Researcher: Which surface of the target does the antibody cover? The target is a KH domain-containing protein from an unclassified Campylobacter, possibly just one domain of it.

Target sequence: MVKEFIFTYAKTIAANPERLEIFVEEKENNLIDIVIMATKIDAGRLIGKSGKIITAIKTIAVNHKNTQKLNYKITVKTFDE

Starting antibody Fv: VH: QVQLVQSGAEVKKPGSSVKVSCKASGGIFSDLDISWVRQAPGQGLEWMGWISFSDGKTNYAQKFQGRVIITADESSNTAYMELNSLKSEDTAVYYCAKDLAYLSARAPGSYPTIINIWGQGTMVTVSS VL: DIVLTQTPLSLPVSLGDQASISCRSSQSSDDSDGYHDLHWYLQKPGQSPKLLIYKAFIRASGVPDRFSGSGSGTDFTLKISRVEAEDLGVYFCSQSTDSRGTTFGAGTKLELK

Structure prediction before any mutation:
Amino acid sequence: MVKEFIFTYAKTIAANPERLEIFVEEKENNLIDIVIMATKIDAGRLIGKSGKIITAIKTIAVNHKNTQKLNYKITVKTFDE
Amino acid sequence: QVQLVQSGAEVKKPGSSVKVSCKASGGIFSDLDISWVRQAPGQGLEWMGWISFSDGKTNYAQKFQGRVIITADESSNTAYMELNSLKSEDTAVYYCAKDLAYLSARAPGSYPTIINIWGQGTMVTVSS
Amino acid sequence: DIVLTQTPLSLPVSLGDQASISCRSSQSSDDSDGYHDLHWYLQKPGQSPKLLIYKAFIRASGVPDRFSGSGSGTDFTLKISRVEAEDLGVYFCSQSTDSRGTTFGAGTKLELK
């Protein structure tokens, strides 16, 4: 659910949306680590000026319907180089 | 955290079959995909096959095609691996394992196997 | 038919050493976009395997930063900057296939001298 919303939002921002991937790692204590893989150009777009875009992405995750009170950590990474 | 709990150890005769269960509990199960991997004593890891709980699709390693049947019961969050026509070289620990959940725009029907959570293993001994 | 060759098969170390483990694939795991389907697992004695690194370089959650992965094409390396006792065990590389499967290397045993 949250991963689908984040994925859709990231695709609206990316220059190469067809290359986006999201990995979801479940951790103890209701922690969810989300890793967004993108091109180098799109990693910059997803972080945004002064981190504004990555902050918006985190806000979507926090404000999504969360019946289990899940905590999210979101990291943007690039393909090798 | 997701936990995978497997059925107990089994001792089997050559030519028989074994069916190992794997129950998933905890975590988020919107996309539950289970792989089966075995490890003969003192040997490496060998991927056997995979099942998606959402659509029941399976994929088997060529070595096991025709001998392995992987099934799932979505109502109980339980996967099963049945290996038929057992031989002594099938003596191994059998693991069920959960793949990372992910979304990919590049290949929406392609799911590279990245195993995240492993069951405790089930020892299957085949002896005459 | 992907074959993964790990070297060395046994790596004796002292605690605090650097360690380097190699995995060579018979078939490139890269595409034109730099994508790597090569992963690393650790199996400690008497335990199930544990994912360490996926996509050649992404550390799985909870894995210490003394572990790093690198490489491209057919040649990949796992490095441990300072070996601790909890790092002892067998390290497996694996390479995912397009058809929802994977192949494992034979393993490298990290053990005390």

Modeller: It covers an exposed strand, roughly E21 to K27, and the helices and loops beside it. CDR-H3 pairs with the backbone at I22 and V24, both chains gather around F23, and CDR-H1 reaches K3 and E26. H: and L: mark heavy- and light-chain residues, target residues have no prefix, and numbering is sequential along each chain. All structures and outcomes here come from computed predictions, with no affinity measured.

Researcher: With the starting antibody as the parent sequence, what does H:D31->I with L:F57->Y do?

Modeller: That mutant is expected to be a weaker binder. In CDR-H1, H:D31 forms a salt bridge with K3, which uncharged isoleucine cannot replace. In CDR-L2, tyrosine touches E81 instead of the M37, F79 and D80 that phenylalanine rests on. L:Y54 also lets go of E25. Either substitution could be responsible.

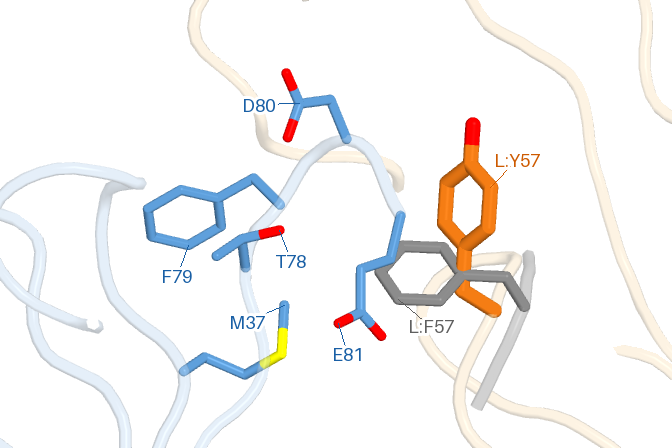
L:F57->Y near M37, F79, D80 and E81, with the old side chain gray, the new one orange and target residues blue. The close-ups each come from a single predicted structure, whose polar contacts are dashed; the description keeps to bonds found in a majority of the models.

Researcher: What about H:N116->Y, in CDR-H3?

Modeller: It is predicted to improve binding. Asparagine has no lasting contact, whereas tyrosine lies against E25 and hydrogen-bonds to the E26 backbone. A longer side chain with a polar tip probably bridges the gap to the strand. H:L103 also gains packing with I22, and L:I58 with F23. This mutant becomes the parent sequence.

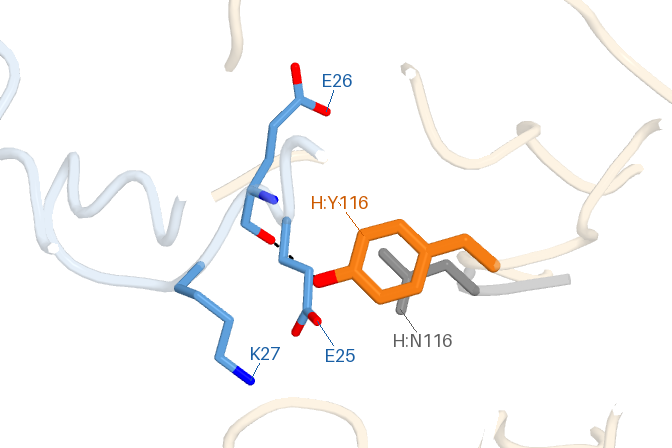
H:N116->Y beside E25, E26 and K27.

Researcher: And H:Y116->W at the same position?

Modeller: The calculation disfavors it. Tryptophan lies against E25 and E26 but misses the backbone hydrogen bond. Although H:I28 gains a bond to E26, the salt bridge that H:K98 makes to that residue in the parent sequence disappears. Tyrosine's shape and hydroxyl seem to suit this spot better than a larger ring system, so it stays.

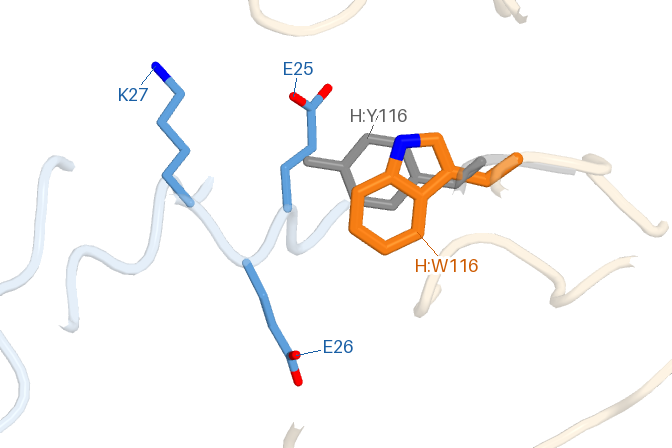
H:Y116->W beside E25, E26 and K27.

Researcher: How does H:L103->Y fare together with L:S61->Q?

Modeller: Binding is predicted to be severely impaired, and no reliable bound arrangement emerges. In the parent sequence, H:L103 of CDR-H3 sits among K3, E4, F7 and I22, while L:S61 of CDR-L2 hydrogen-bonds to E25, K27 and D33. Both replacements are larger and could crowd their sites, but their effects cannot be separated.

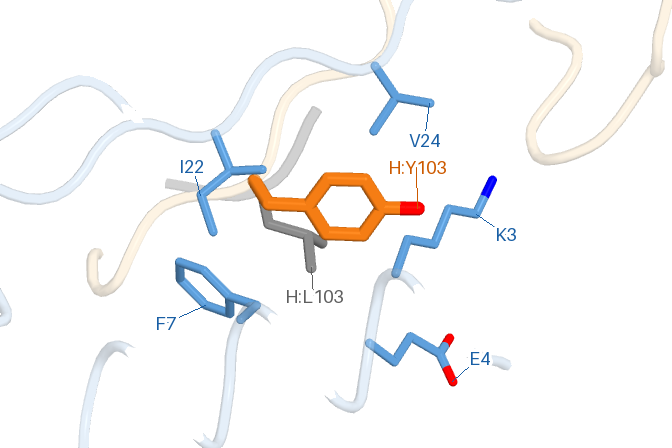
H:L103->Y with K3, E4, F7, I22 and V24.

Researcher: What happens with H:I28->Y and H:Y116->K?

Modeller: The pair is strongly disfavored by the calculation, which cannot place the antibody with confidence. It replaces the CDR-H1 isoleucine touching L70 and the tyrosine holding E25 and E26. Lysine might seem a natural partner for those glutamates, but this combination offers no support for that idea.

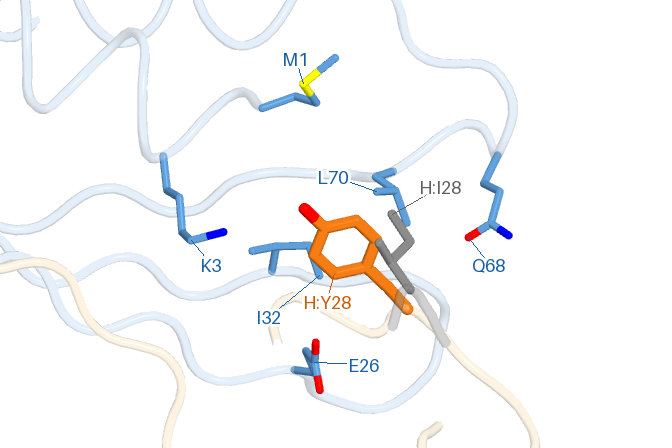
H:I28->Y with M1, E26, I32 and L70.

Researcher: And H:I28->N combined with L:I58->M?

Modeller: This is predicted to diminish binding. Polar asparagine gives up the hydrophobic contact with L70. In CDR-L2, methionine keeps M37 but loses F23, and H:L103 no longer packs against I22. The thinner nonpolar packing may explain the result, without singling out either site. Both isoleucines stay.

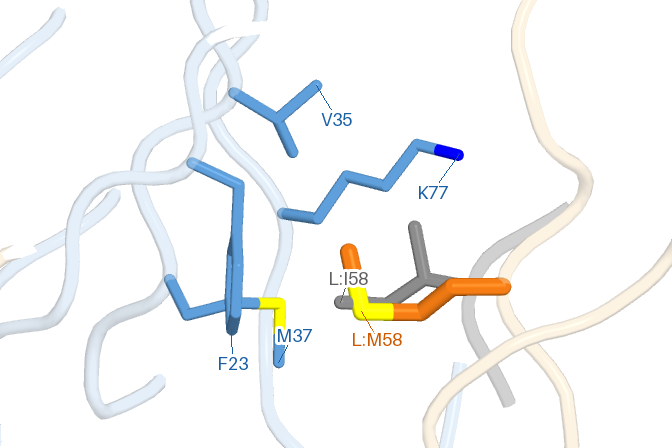
L:I58->M near F23, V35, M37 and K77.

Researcher: What of two CDR-H3 substitutions, H:K98->L and H:S104->G?

Modeller: Together they are predicted to be harmful. Leucine cannot form the salt bridge to E26, and glycine lacks the hydroxyl that serine offers E21. The antibody settles in a different orientation, with H:L98 only grazing T59. Losing polar anchors at both ends of the strand plausibly allows that shift.

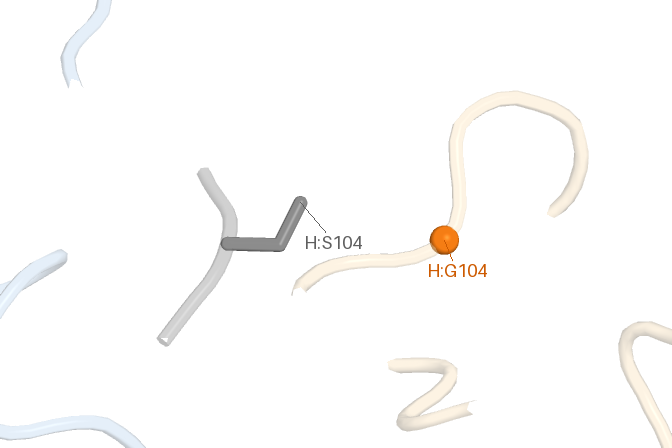
H:S104->G, with the old binder laid onto the new pose and no target residue close enough to draw.

Researcher: How about H:Y102->W with L:R59->K?

Modeller: That is predicted to be harmless, though it brings no gain. Tryptophan rests on F23 as the CDR-H3 tyrosine does, and the CDR-L2 lysine, like arginine, only brushes the target. Hydrogen bonds from H:S104 to E21 and H:A105 to L20 vanish at no evident net cost. Both substitutions conserve their chemistry, which may explain the tolerance. The parent sequence is unchanged.

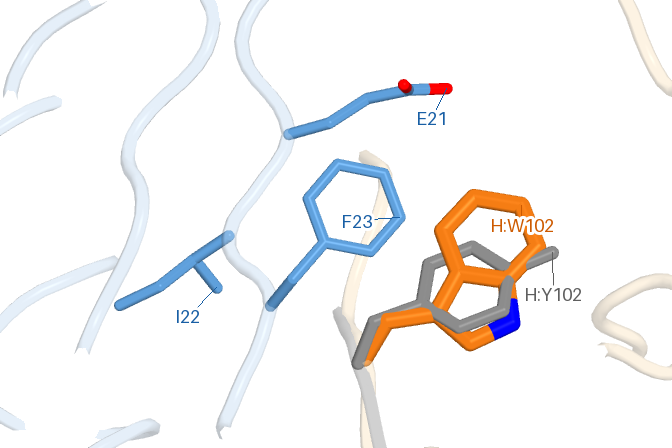
H:Y102->W beside E21, I22 and F23.

Researcher: What does H:L103->V do alone?

Modeller: The mutant is expected to be a stronger binder and becomes the parent sequence. Valine keeps the packing with K3, F7 and I22 and the backbone bond to I22, but drops E4. The H:S104 and H:A105 hydrogen bonds go too, so the contacts do not explain the gain. Perhaps a compact, beta-branched residue better suits a segment that pairs with a strand.

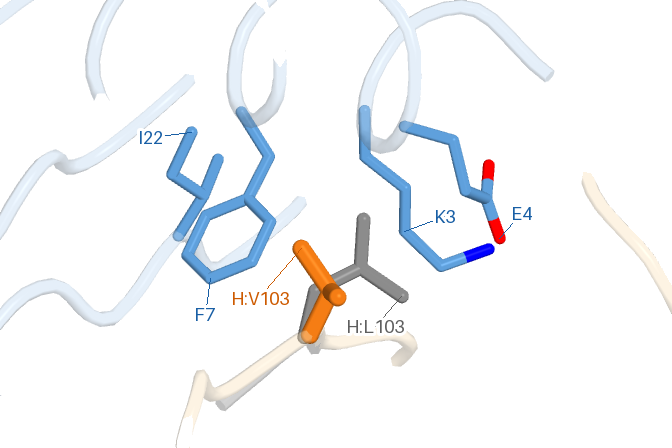
H:L103->V among K3, E4, F7 and I22.

Researcher: What is the outcome for H:F29->A with H:K98->E?

Modeller: Predicted binding is greatly diminished, with no dependable model of the complex. Alanine removes the CDR-H1 ring that leans on I32, and glutamate puts a negative charge where lysine pairs with E26. Repulsion is a plausible cause, but so is the missing ring.

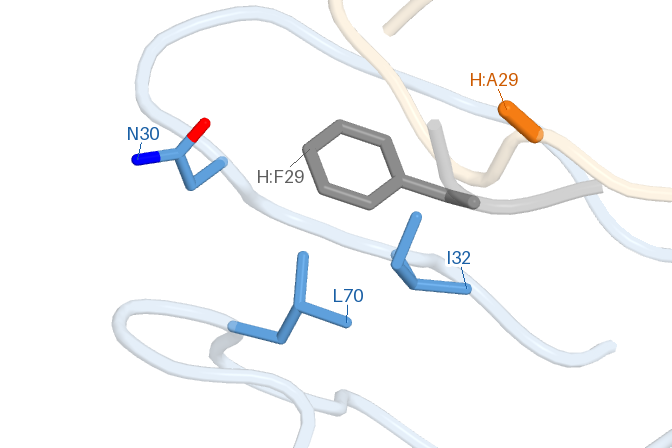
H:F29->A near N30, I32 and L70, with the mutant laid onto the earlier design's pose.

Researcher: And H:Y102->D?

Modeller: It is predicted to be very harmful, leaving no trustworthy pose. Aspartate removes the ring that meets F23 and brings a negative charge near E21. Since the mutant carrying tryptophan here holds level, the position appears to want a large aromatic surface.

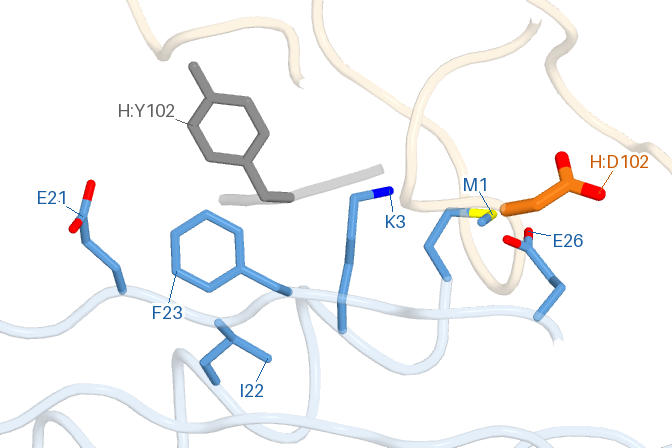
H:Y102->D near E21, I22 and F23, with the mutant laid onto the earlier design's pose.

Researcher: What about H:S30->D, in CDR-H1?

Modeller: The calculation is essentially indifferent. Serine just brushes M1, and aspartate makes firmer contact with it, but that touch at the target's terminus seems to add little. The parent sequence keeps serine.

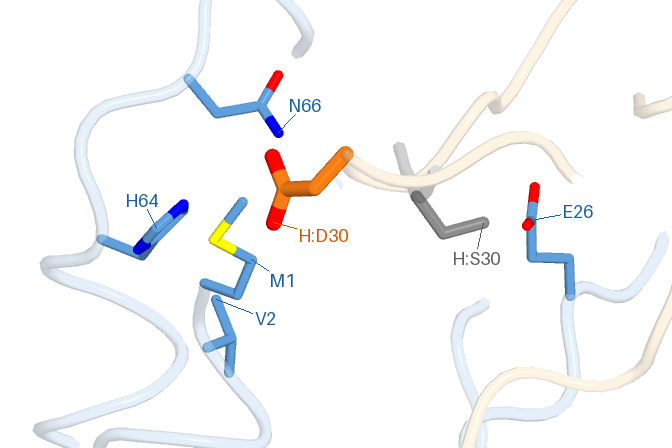
H:S30->D with M1, V2 and E26.

Researcher: How does H:I114->V compare?

Modeller: It is predicted to impair binding. This CDR-H3 isoleucine presses against F23, which valine, one carbon shorter, scarcely reaches. L:I58 loses F23 as well, and a new contact between H:I28 and M1 does not compensate. Close packing around that ring seems to matter.

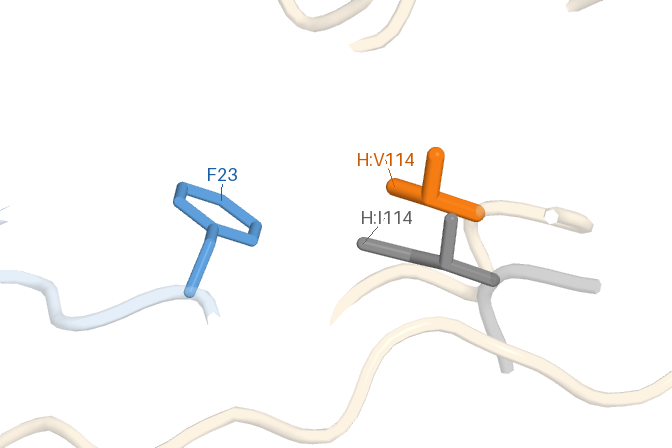
H:I114->V beside F23.

Researcher: What comes of H:S30->M with L:D33->N?

Modeller: The pair is predicted to boost binding and is carried into the parent sequence. Methionine spreads across M1, V2, V24, E26 and I32, with a backbone hydrogen bond to E26. In CDR-L1, aspartate only skims R19, while asparagine packs against it and bonds to the E18 backbone. Its amide can donate a hydrogen bond and removes a charge near acidic E18 and E21. H:A101 and H:Y102 also gain packing on V24 and E21. This mutant alone cannot apportion the credit.

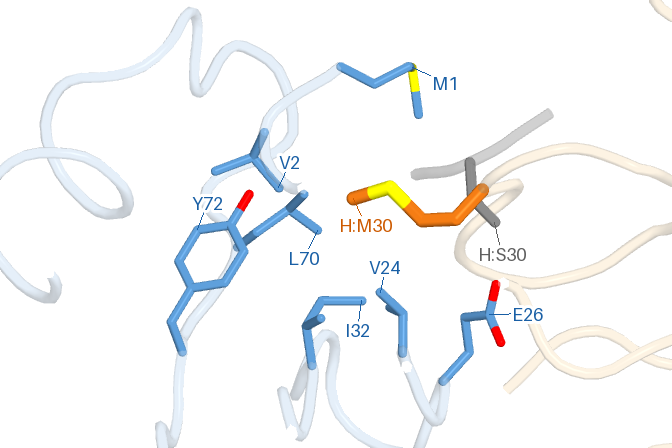
H:S30->M with M1, V2, V24, E26 and I32.

Researcher: And H:K98->Y by itself?

Modeller: That is expected to be a much weaker binder. Tyrosine hardly meets E26, and the salt bridge is gone. H:I28 and H:F29 gain backbone bonds to E26, but H:M30, H:A101 and H:Y116 each lose some packing. With leucine and glutamate also appearing in disfavored mutants, the positive charge here looks important.

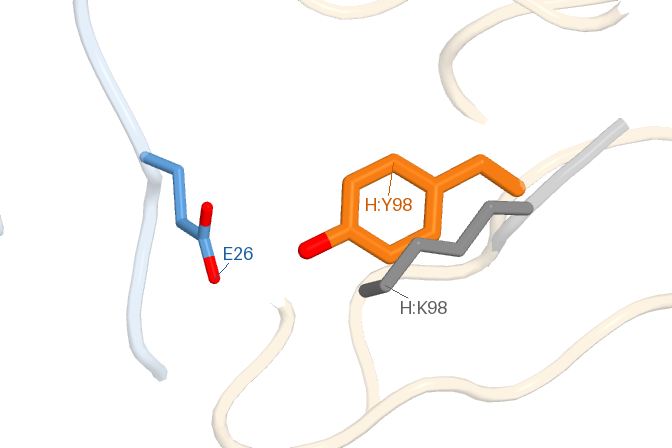
H:K98->Y beside E26.

Researcher: What does H:M30->D do?

Modeller: Predicted binding is about the same, and methionine stays. Aspartate gives up the broad packing and the E26 bond, keeping only a faint touch on M1, so those contacts seem dispensable. As aspartate also matches serine here, the paired mutant's gain more likely comes from L:D33->N, though that substitution is never assessed alone.

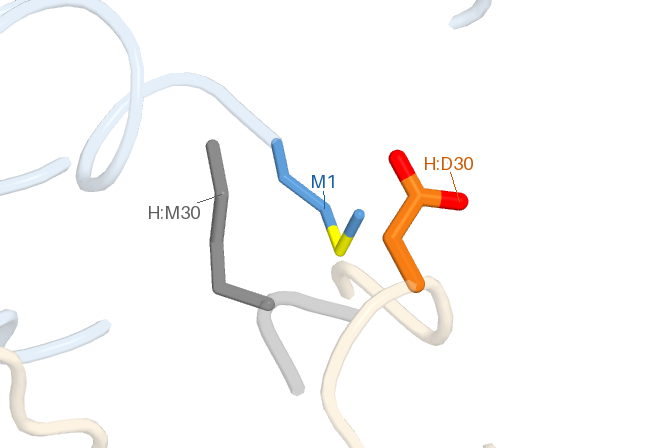
H:M30->D near M1, with the old binder laid onto the new pose.

Researcher: How about H:A101->F, in CDR-H3?

Modeller: The calculation disfavors it heavily. Phenylalanine preserves alanine's packing and backbone bond with V24 and adds contact with K3. However, the contacts around E26 rearrange: H:Q1 and H:I28 gain backbone bonds, while H:M30 loses its own and the H:K98 salt bridge breaks. The ring probably takes up room that the neighbouring residues need.

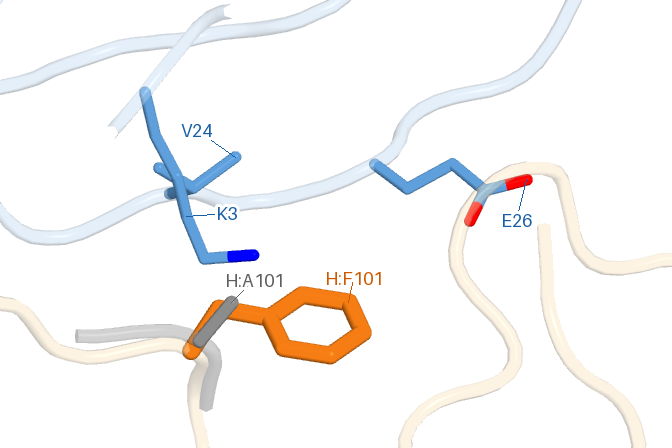
H:A101->F with K3, V24 and E26.

Researcher: And L:Y35->V with L:Y54->H?

Modeller: A large drop in binding is predicted. In CDR-L1, valine still touches E21 and F79 but loses tyrosine's packing and hydrogen bond with R19. At framework position L:54, histidine keeps F23 but loses the packing and hydrogen bond with E25. Each shorter side chain apparently falls short of a polar partner, though their shares of the loss are unknown.

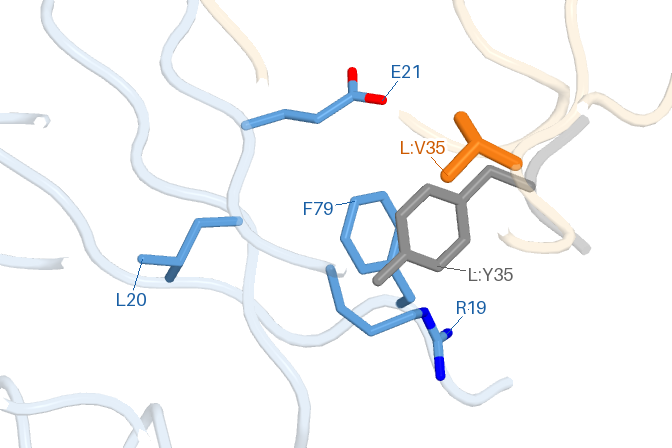
L:Y35->V with R19, L20, E21 and F79.

Researcher: Which design comes out best overall?

Modeller: The one carrying H:S30->M, H:L103->V, H:N116->Y and L:D33->N. It is expected to be a far stronger binder than the starting antibody, and its interface is modelled with confidence.

Final antibody Fv: VH: QVQLVQSGAEVKKPGSSVKVSCKASGGIFMDLDISWVRQAPGQGLEWMGWISFSDGKTNYAQKFQGRVIITADESSNTAYMELNSLKSEDTAVYYCAKDLAYVSARAPGSYPTIIYIWGQGTMVTVSS VL: DIVLTQTPLSLPVSLGDQASISCRSSQSSDDSNGYHDLHWYLQKPGQSPKLLIYKAFIRASGVPDRFSGSGSGTDFTLKISRVEAEDLGVYFCSQSTDSRGTTFGAGTKLELK

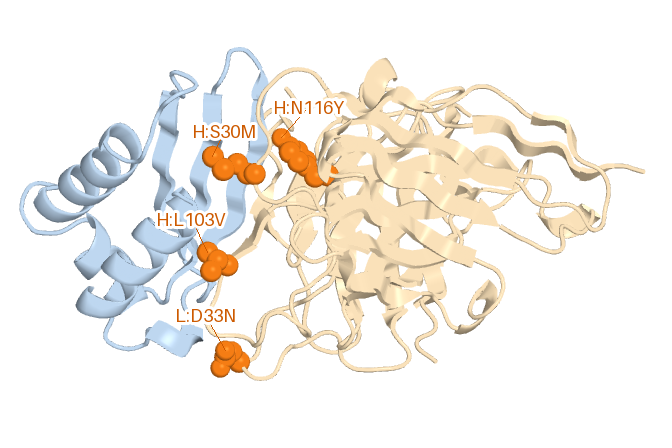
The whole final complex, with the target pale blue, the binder pale orange and side chains that differ from the start as orange spheres.

Researcher: So what does this target want from a binder?

Modeller: The predictions favor a CDR-H3 that pairs with the strand backbone at I22 and V24, using small alanine at H:101 and compact, hydrophobic valine at H:103. They favor close packing around F23, with an aromatic at H:102 and isoleucine at H:114. At E25 and E26, they prefer lysine at H:98 for the salt bridge and tyrosine at H:116 for packing and a backbone hydrogen bond.

Evidence from paired substitutions is less certain, but supports tyrosines at L:35 and L:54 and asparagine at L:33. H:30 is permissive, despite methionine's many contacts. The predictions argue against extra bulk at H:101 or H:116, an acid at H:102, shortening H:114, and any change that costs the salt bridge to E26.